Mutating a minibinder against a HigA2-like helix-turn-helix protein

The surface this binder covers is a largely hydrophobic patch of helices and loops, dotted with charged side chains and exposed backbone. It belongs to a HigA2-like helix-turn-helix domain-containing protein from Bdellovibrionales.

Target sequence: MRKNTKYSSITAHNSEEIAVALGIASEVDRAFIKYKVKLSSMAVRAISNSNLTVKEIVVKSGVARSKVSAIKNGALAGISCDLFIKVITATGAKLSFKMAA

Starting binder, 89 residues: QKYSLLQIIFLTLEIKFEQISKVLTPKEAVKEMNKTFDNAEKLLKENGESEETIKEFREFRKDFIKKFKEGKIPNKGLIDEAFATLFYQ

This is the structural model for those sequences.
């Protein structure tokens, strides 16, 4: 059995805990990390569910092919939030926001 | 979708560097980045990451700090390239 790994499977939910451990003091920065991981997860799922090709998403979204491919493969760094939103929308998925009190 | 610890570390480094490079001198920025790098190495070890993974991360750290000290201001493109090298090898 391999060593016990605390962070073997990371989602948006536990990404903020990791940011704290990395010494990120800003609550704004920690939230942004969490939201970017959420958007990436949503984009990956939207692409998978759409059955659209990378080329079709490029045409519909206007996002560069290299960025669409990276988003599909779960990239986080180097992808701005607006690109995630454009790709999700191009798949036909409906993105909604709710602000908790 | 599930993410690796290394992916979250690199996202965090990108965000922190973009912010501190706007408001700190290069010397101050190196100091702050090294604190984050120290914490990242600690997390990789605590998570039981392979010695090879930790060695590769240290090489990235060494190269990143060297380039920054040489006055080669890293931008988003340079961080993306470094991430791709480590993540998509």
């Amino acid at each position: 059995m391999r060593k016990n790994t605390k962070y073997s499977s990371i989602t948006a939910h536990n990404s903020e805990e990791i940011a704290v451990a990395l010494g990120i003091a800003s609550e704004v920065d920690r939230a942004f990390i969490k939201y970017k991981v959420k958007l990436s997860s949503m984009a990956v799922r939207a692409i998978s569910n759409s059955n659209l090709t990378v080329k079709e998403i490029v045409v519909k979204s206007g996002v560069a092919r290299s960025k669409v491919s990276a988003i599909k493969n779960g990239a986080l760094a180097g992808i701005s939030c607006d690109l995630f939103i454009k790709v999700i929308t191009a798949t036909g998925a409906k993105l909604s926001f709710k602000m908790a009190a | 979708q599930k993410y690796s610890l290394l992916q979250i570390i690199f996202l965090t480094l990108e965000i922190k560097f973009e912010q501190i490079s706007k408001v700190l001198t290069p010397k101050e920025a190196v100091k702050e980045m090294n604190k984050t790098f120290d914490n990242a190495e600690k997390l990789l070890k605590e998570n039981g990451e392979s010695e090879e993974t930790i060695k590769e991360f240290r090489e990235f750290r060494k190269d990143f700090i060297k380039k920054f000290k040489e006055g080669k201001i890293p931008n988003k493109g340079l961080i993306d390239e470094a991430f791709a090298t480590l993540f998509y090898q």

Every structure and effect described here comes from computation, not measurement. Each candidate is made from the best design so far, called the template, and compared with it. All mutations are in the binder.

Would you expect F10A + I15F + A40V to loosen the binder's hold on the target? No, the predicted hold is about the same. In the binder's first helix, Ala10 only grazes the target's Ala77, as Phe10 did, while Phe15 keeps the target's Phe32 and Ile33 and adds Asp29. Val40, in the second helix, sits closer against the target's Leu22. However, binder Gln19 and Asn39 lose hydrogen bonds, so gains and losses may cancel. The template stays.

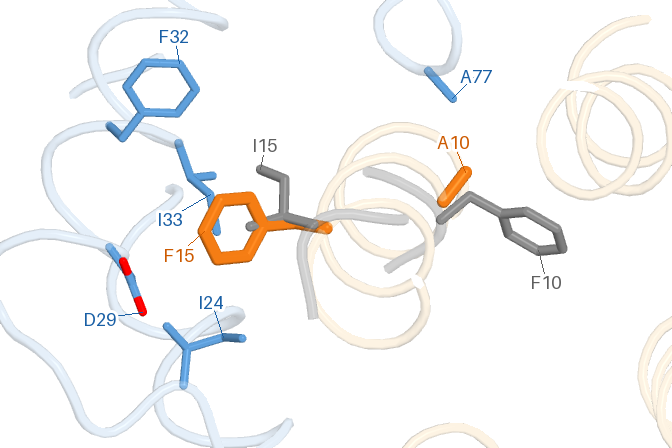
I15F and F10A near target Asp29, Phe32, Ile33 and Ala77, with old side chains gray, new ones orange and target residues blue. Dashes in these pictures mark polar contacts in a single prediction; the discussion ignores those that don't recur across predictions.

Does the L5I + L43D + D80L candidate still hold onto the target as well as before? No, it is predicted to hold far less well, and cannot be placed reliably. Binder Leu5 rested on the target's Tyr7, Ile10 and Ile18, Leu43 on Ala21 and Leu22, and Asp80 formed a salt bridge with Lys67. Putting a charge against hydrophobic residues at position 43 could be costly, but any of the changes may be responsible.

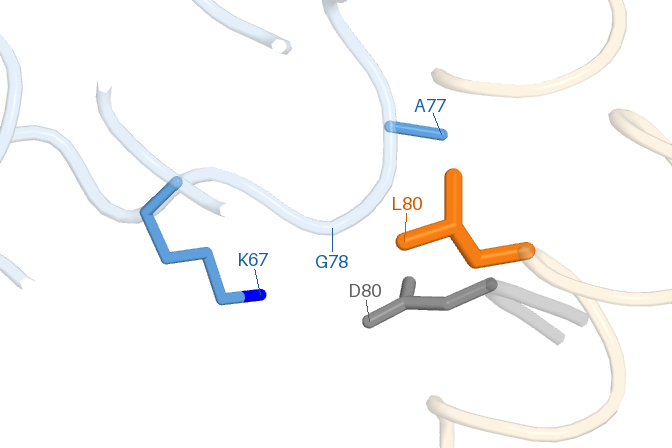
D80L near target Lys67, Ala77 and Gly78, with the candidate laid onto the template's pose.

Is Q7L + L11M + E14F likely to hurt the interaction? Yes, the prediction is much worse, with no trustworthy binding position. Binder Gln7 and Glu14 hydrogen-bonded to the target's backbone at Gly74 and Gly78 respectively, and Glu14 also paired with Lys36. Leucine and phenylalanine side chains can do neither job. Methionine may also fit differently where Leu11 nestled among the target's Ile33, Lys36 and Leu76.

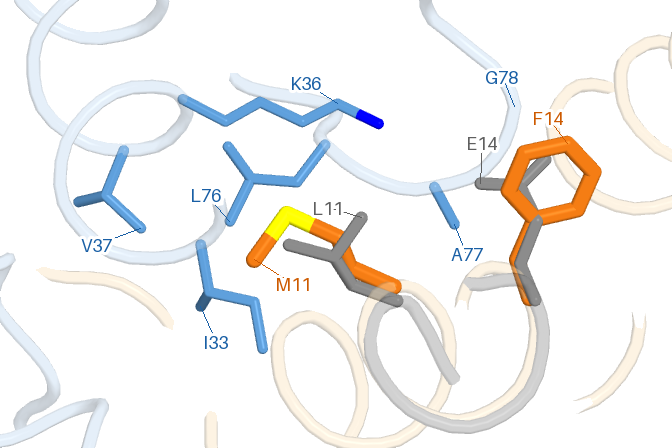
L11M and E14F beside target Ile33, Lys36, Leu76 and Gly78.

Is binding preserved in the T12R + E14D candidate? No, predicted binding falls sharply, and the binder's position is uncertain. Its small Thr12 fitted against the target's Leu22, Ile24 and Ile33, an awkward place for a long, charged arginine. Asp14 keeps glutamate's charge but is one carbon shorter, so it may not reach the target's Lys36 and Gly78.

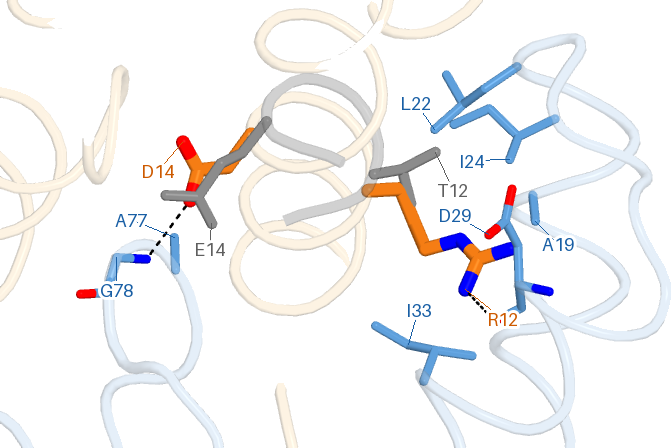
T12R and E14D near target Leu22, Ile24, Ile33 and Gly78.

What is the call on T12E + E14D + L43V: keep, cut or indifferent? Cut; modelled binding is far worse, again without a dependable pose. The opposite charge at binder position 12 brings no rescue, and valine has less reach than Leu43 had toward the target's Ala21 and Leu22. Both candidates with a charged residue 12 also carry E14D, so these explanations cannot be separated.

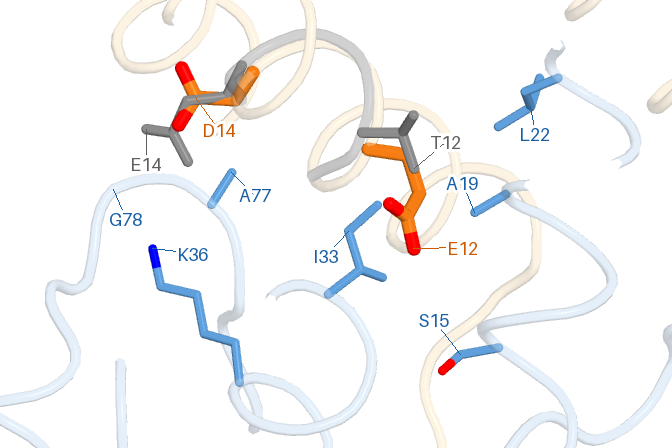
T12E and E14D near target Leu22, Ile33, Lys36 and Gly78, overlaid on the template's pose.

If we introduce Q19R + F83E, should we expect the binder to improve? Yes, an improvement is predicted. Binder Gln19 hydrogen-bonded to the target's Asp29, and Arg19 turns this into a salt bridge. In the fourth helix, Phe83 simply leaned on the target's Ala77, whereas Glu83 also hydrogen-bonds to its backbone, a natural partner for a carboxylate. Either or both may supply the gain. This candidate becomes the template.

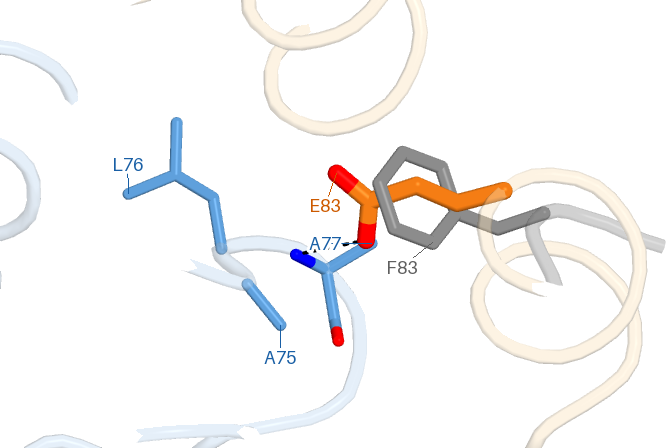
F83E beside target Ala75, Leu76 and Ala77.

Would you expect L5V + A40L to loosen the hold? Yes, the computed hold is far looser, and no pose is convincing. Valine may be too short to fill binder Leu5's place against the target's Tyr7, Ile10 and Ile18. Binder Ala40 only brushed the target's Leu22, and although valine was tolerated there earlier, leucine might crowd the interface or the binder's own core.

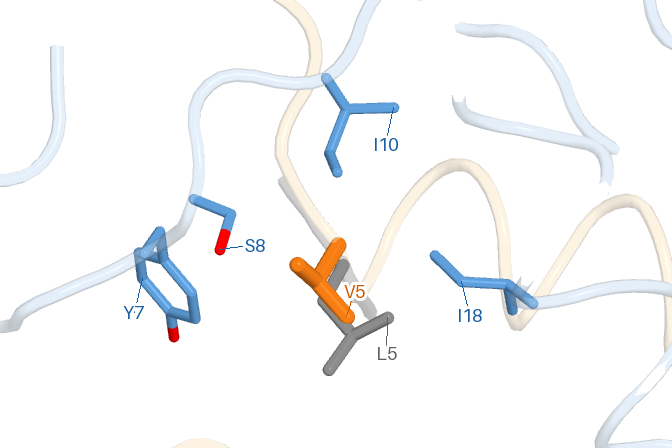
L5V near target Tyr7, Ile10 and Ile18.

Does the I15V + N39K + D80H candidate hold on as well as the template? Yes, and it is predicted to hold better. Binder Val15 keeps isoleucine's contacts with the target's Asp29, Phe32 and Ile33, and Lys39 lies against Leu22 as Asn39 did. His80 gives up the salt bridge to the target's Lys67 but hydrogen-bonds to the Ala77 backbone, so that bridge appears dispensable. Binder Lys16 also gains a bond to the target's Leu22 backbone. No single mutation can be credited, and all three enter the template.

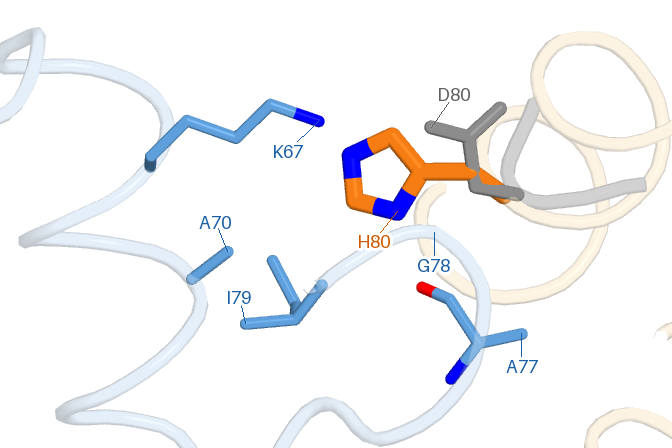
D80H near target Lys67, Ala77 and Gly78.

Is I9N + T36V + Y88S likely to hurt the interaction? Yes, the model predicts severe harm and cannot settle on a placement. Binder Ile9 covered the target's Leu22, which polar asparagine suits poorly, while Thr36 scarcely met it. Near the binder's end, Tyr88 lay on the target's Asn73 and Ala75 and hydrogen-bonded to the backbone from Asn73 to Ala75. Serine keeps a hydroxyl but lacks the ring's surface and reach.

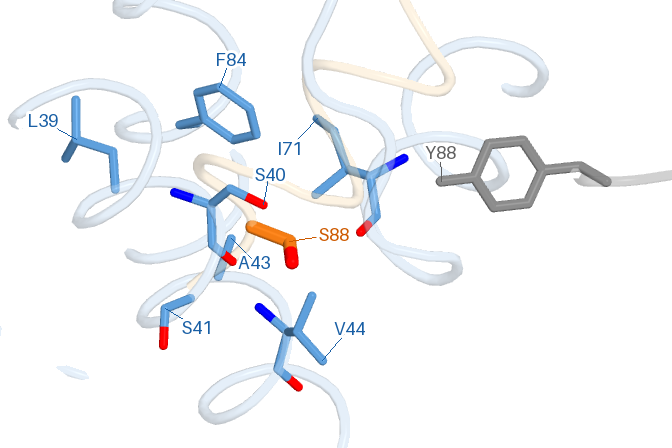
Y88S with target Ser40, Ser41, Val44 and Ile71, shown with the candidate laid onto the template's pose.

Is binding preserved with K16E + K39Q + Y88H? No, it is predicted to be reduced. Binder Lys16 donated hydrogen bonds to the target's backbone at Leu22 and Gly23. Glu16 loses them and brings a negative charge near the target's Asp29. His88 keeps none of tyrosine's contacts steadily, while Gln39 still touches the target's Leu22. Positions 16 and 88 are therefore the likelier causes.

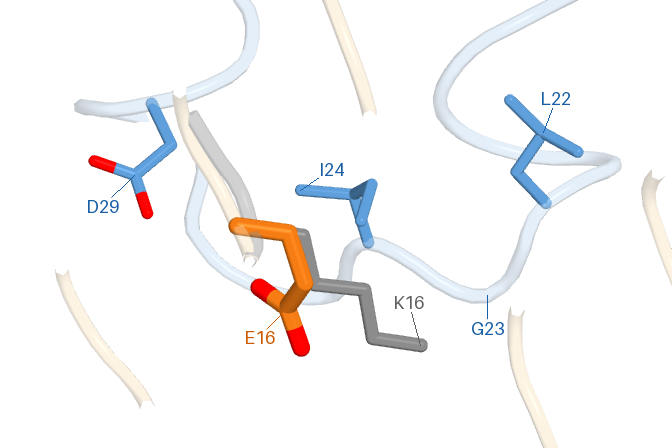
K16E near target Leu22, Gly23, Ile24 and Asp29.

Keep, cut or indifferent on K16Y + R19Y? Cut; computed binding worsens. Binder Tyr16 still rests on the target's Ile24 but drops lysine's bonds to the backbone, and Tyr19 only skims Asp29, where arginine made a salt bridge. Aromatic bulk seems a poor substitute for positive charge along this edge.

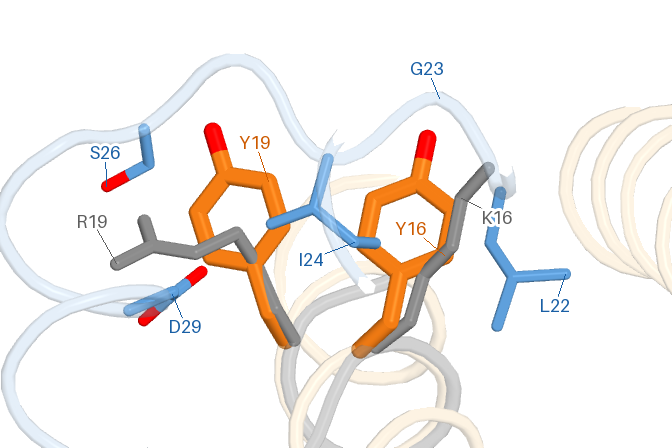
K16Y and R19Y beside target Leu22, Gly23, Ile24 and Asp29.

If we introduce L11Y + E83R, should the binder improve? No, expect a steep decline in predicted binding. Binder Tyr11 meets the same target residues as leucine, Ile33, Lys36 and Leu76, but neighboring Val15 loses Phe32, perhaps because the ring props the surfaces apart. Arg83 loses glutamate's hydrogen bonds to the target's Leu76 and Ala77 backbone, and binder Tyr88 loses part of its grip on the same loop.

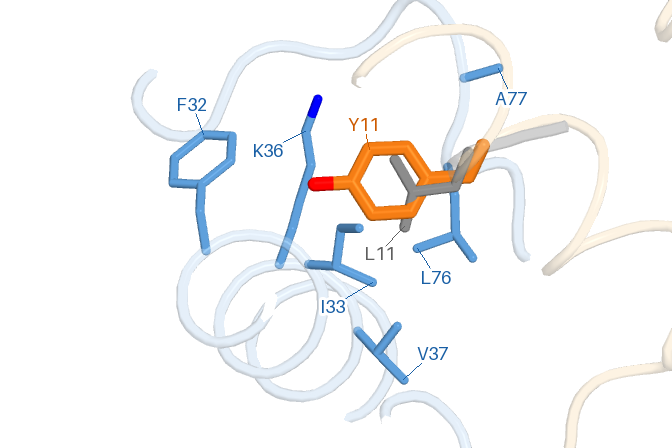
L11Y among target Phe32, Ile33, Lys36 and Leu76.

Would you expect I8V + I9E + E49R to loosen the hold? Yes, the predicted hold is much weaker, and the binder shifts on the target. Its Val8 still meets the target's Ile10, Ser15 and Ile18, Glu9 still meets Leu22, and Arg49 makes a new loop contact with Tyr7. The list of partners does little to explain the drop, though a smaller residue 8 and a charge against Leu22 could both weaken hydrophobic packing.

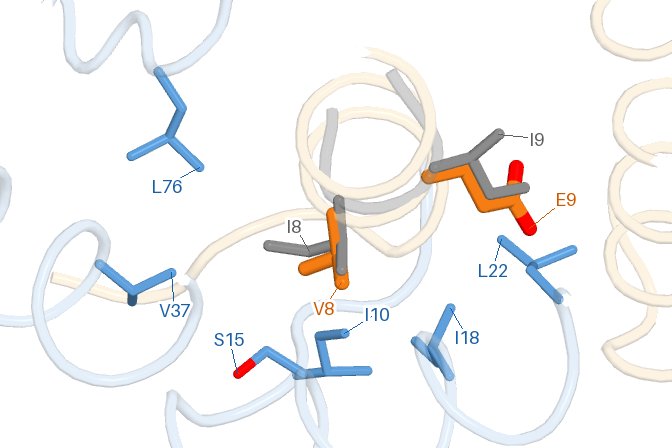
I8V and I9E near target Ile10, Ser15, Ile18 and Leu22.

Does the Y3W + Q7P candidate still hold on as well? Yes, about as well in the model. Binder Tyr3 paired backbone to backbone with the target's Ile10, hydrogen-bonded to Ser40 and Ser41, and touched Val37, Gly74 and Leu76. Trp3 trades all this for Val44. Pro7 replaces glutamine's hydrogen bond with packing against the target's Gly74 and Leu76. That may compensate, or Tyr3 may matter less than its contacts suggest. The template stays.

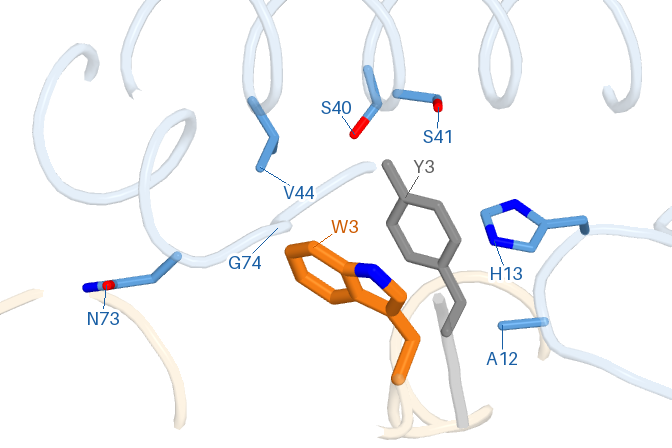
Y3W near target Ser40, Ser41, Val44 and Gly74.

Is K16R + R19M likely to hurt the interaction? Yes, it is predicted to hurt. Binder Arg16 stays positive and touches the target's Ile24, yet misses lysine's bonds to the Leu22 and Gly23 backbone. Neutral Met19 hardly reaches the target's Asp29. Charge alone seems not to preserve those bonds at position 16, although the lost salt bridge could account for the decline.

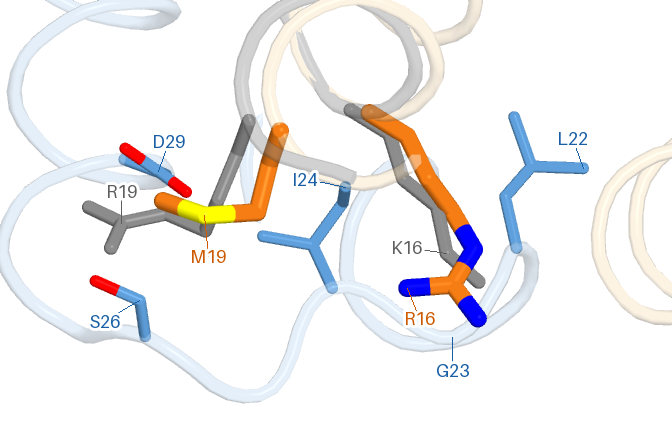
K16R and R19M beside target Leu22, Gly23, Ile24 and Asp29.

Is binding preserved in the Y3D + E83Q candidate? Yes, predicted binding is essentially preserved. Binder Asp3 makes no lasting contact, although Ser4 picks up the target's Ile10 and Gln7 settles against Gly74 and Leu76. Tyr3 again looks replaceable. Gln83 retains the hydrogen bonds to the target's Leu76 and Ala77 backbone, suggesting that they matter more than the negative charge. The template is unchanged.

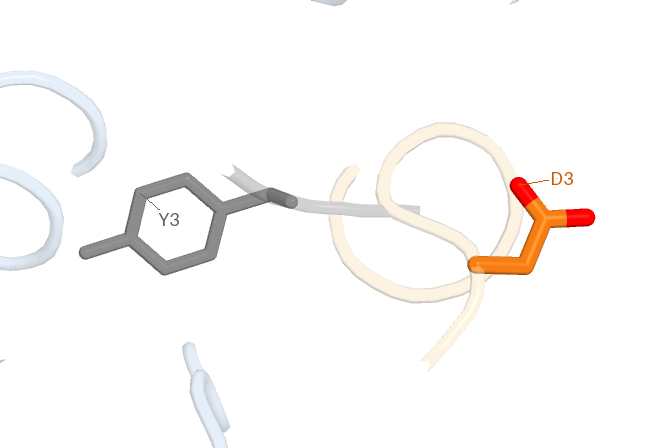
Y3D, with the old binder laid onto the new pose and no target residue close enough to draw.

What is the call on V15F + N47L? Cut; predicted binding worsens. Binder Phe15 keeps the target's Phe32 and Ile33 but loses Asp29. Leu47, in the second helix, touches the target's Tyr7 as asparagine did, while binder Leu5 loses that contact. Phe15 was tolerated in an earlier setting, which casts some suspicion on position 47.

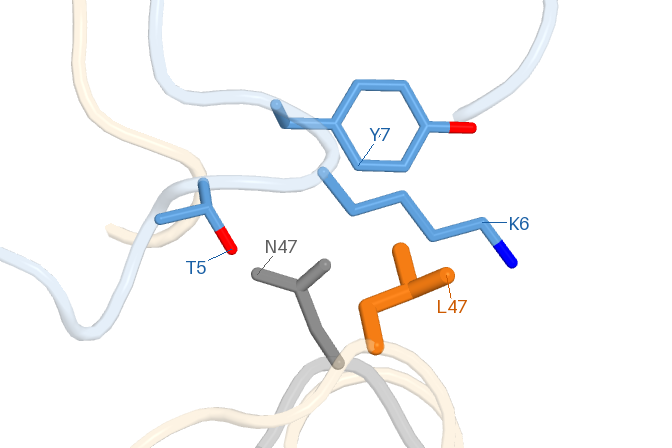
N47L beside target Thr5, Lys6 and Tyr7.

If we introduce Y3M + T36F + N47I, should we expect an improvement? No, a decline is predicted. Binder Met3 retains the target's Ile10, Ser40 and Leu76 without tyrosine's hydrogen bonds. Phe36 presses on the target's Leu22, which Thr36 only grazed, while binder Lys16 loses its bond there. Ile47 meets the target's Tyr7, and binder Leu5 again loses it. A hydrophobic residue 47 may disturb that corner, though it is never tested alone.

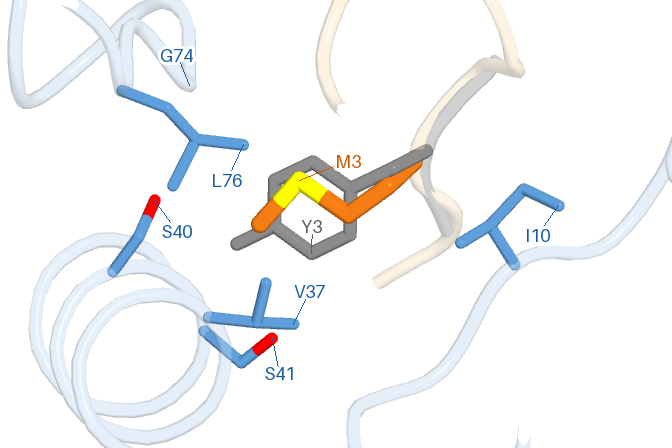
Y3M near target Ile10, Ser40 and Leu76.

Would you expect E14T + A40Q + E83D to loosen the hold? Yes, the modelled hold is far looser, with no reliable pose. Threonine cannot replace binder Glu14's salt bridge to the target's Lys36, and Asp83 may fall short of the Leu76 and Ala77 backbone. Gln40 adds polar bulk near the target's Leu22. Every candidate that changes Glu14 fares very badly, but each carries other mutations too.

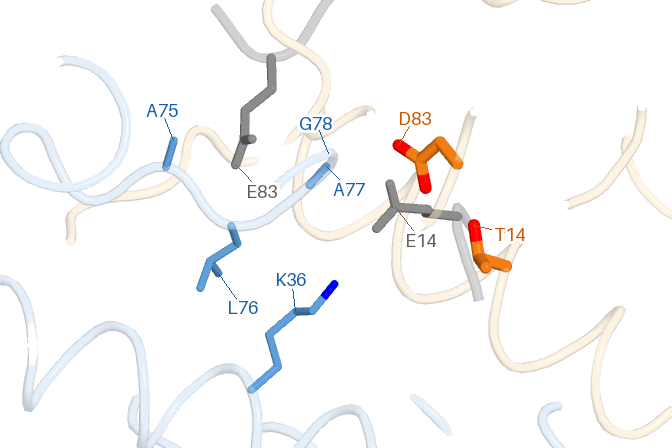
E14T and E83D near target Lys36, Leu76, Ala77 and Gly78, overlaid on the template's pose.

The best design overall carries I15V + Q19R + N39K + D80H + F83E. It is predicted to bind far better than the start, with a confidently modelled interface.

Final sequence: QKYSLLQIIFLTLEVKFERISKVLTPKEAVKEMNKTFDKAEKLLKENGESEETIKEFREFRKDFIKKFKEGKIPNKGLIHEAEATLFYQ

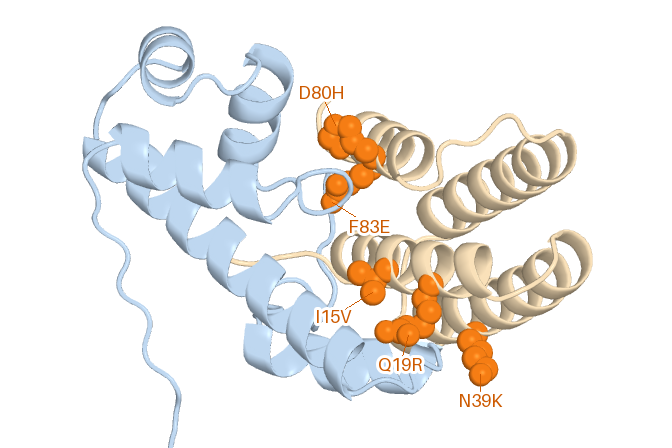
The final complex, with the target pale blue, the binder pale orange and side chains that differ from the start as orange spheres.

The predictions favor a first helix with snug, uncharged side chains: binder Leu5, Ile8, Ile9, Leu11, Thr12 and Val15, covering the target's Ile10, Ile18, Leu22, Phe32, Ile33 and Leu76. Around these, they favor binder Glu14 for the target's Lys36, Arg19 for Asp29, and Lys16 for the Leu22 and Gly23 backbone. The target's loop from Asn73 to Gly78 appears to want hydrogen-bonding partners, supplied by binder His80, Tyr88 and glutamate or glutamine at 83. Binder position 3 seems more forgiving.

Since mutations come in groups, the cautions are inferences. The predictions disfavor charges at binder positions 9 and 12, shortening Leu5 or Glu14, enlarging Leu11, removing the positive charges at 16 and 19, replacing Tyr88 with something smaller, and putting a hydrophobic residue at 47.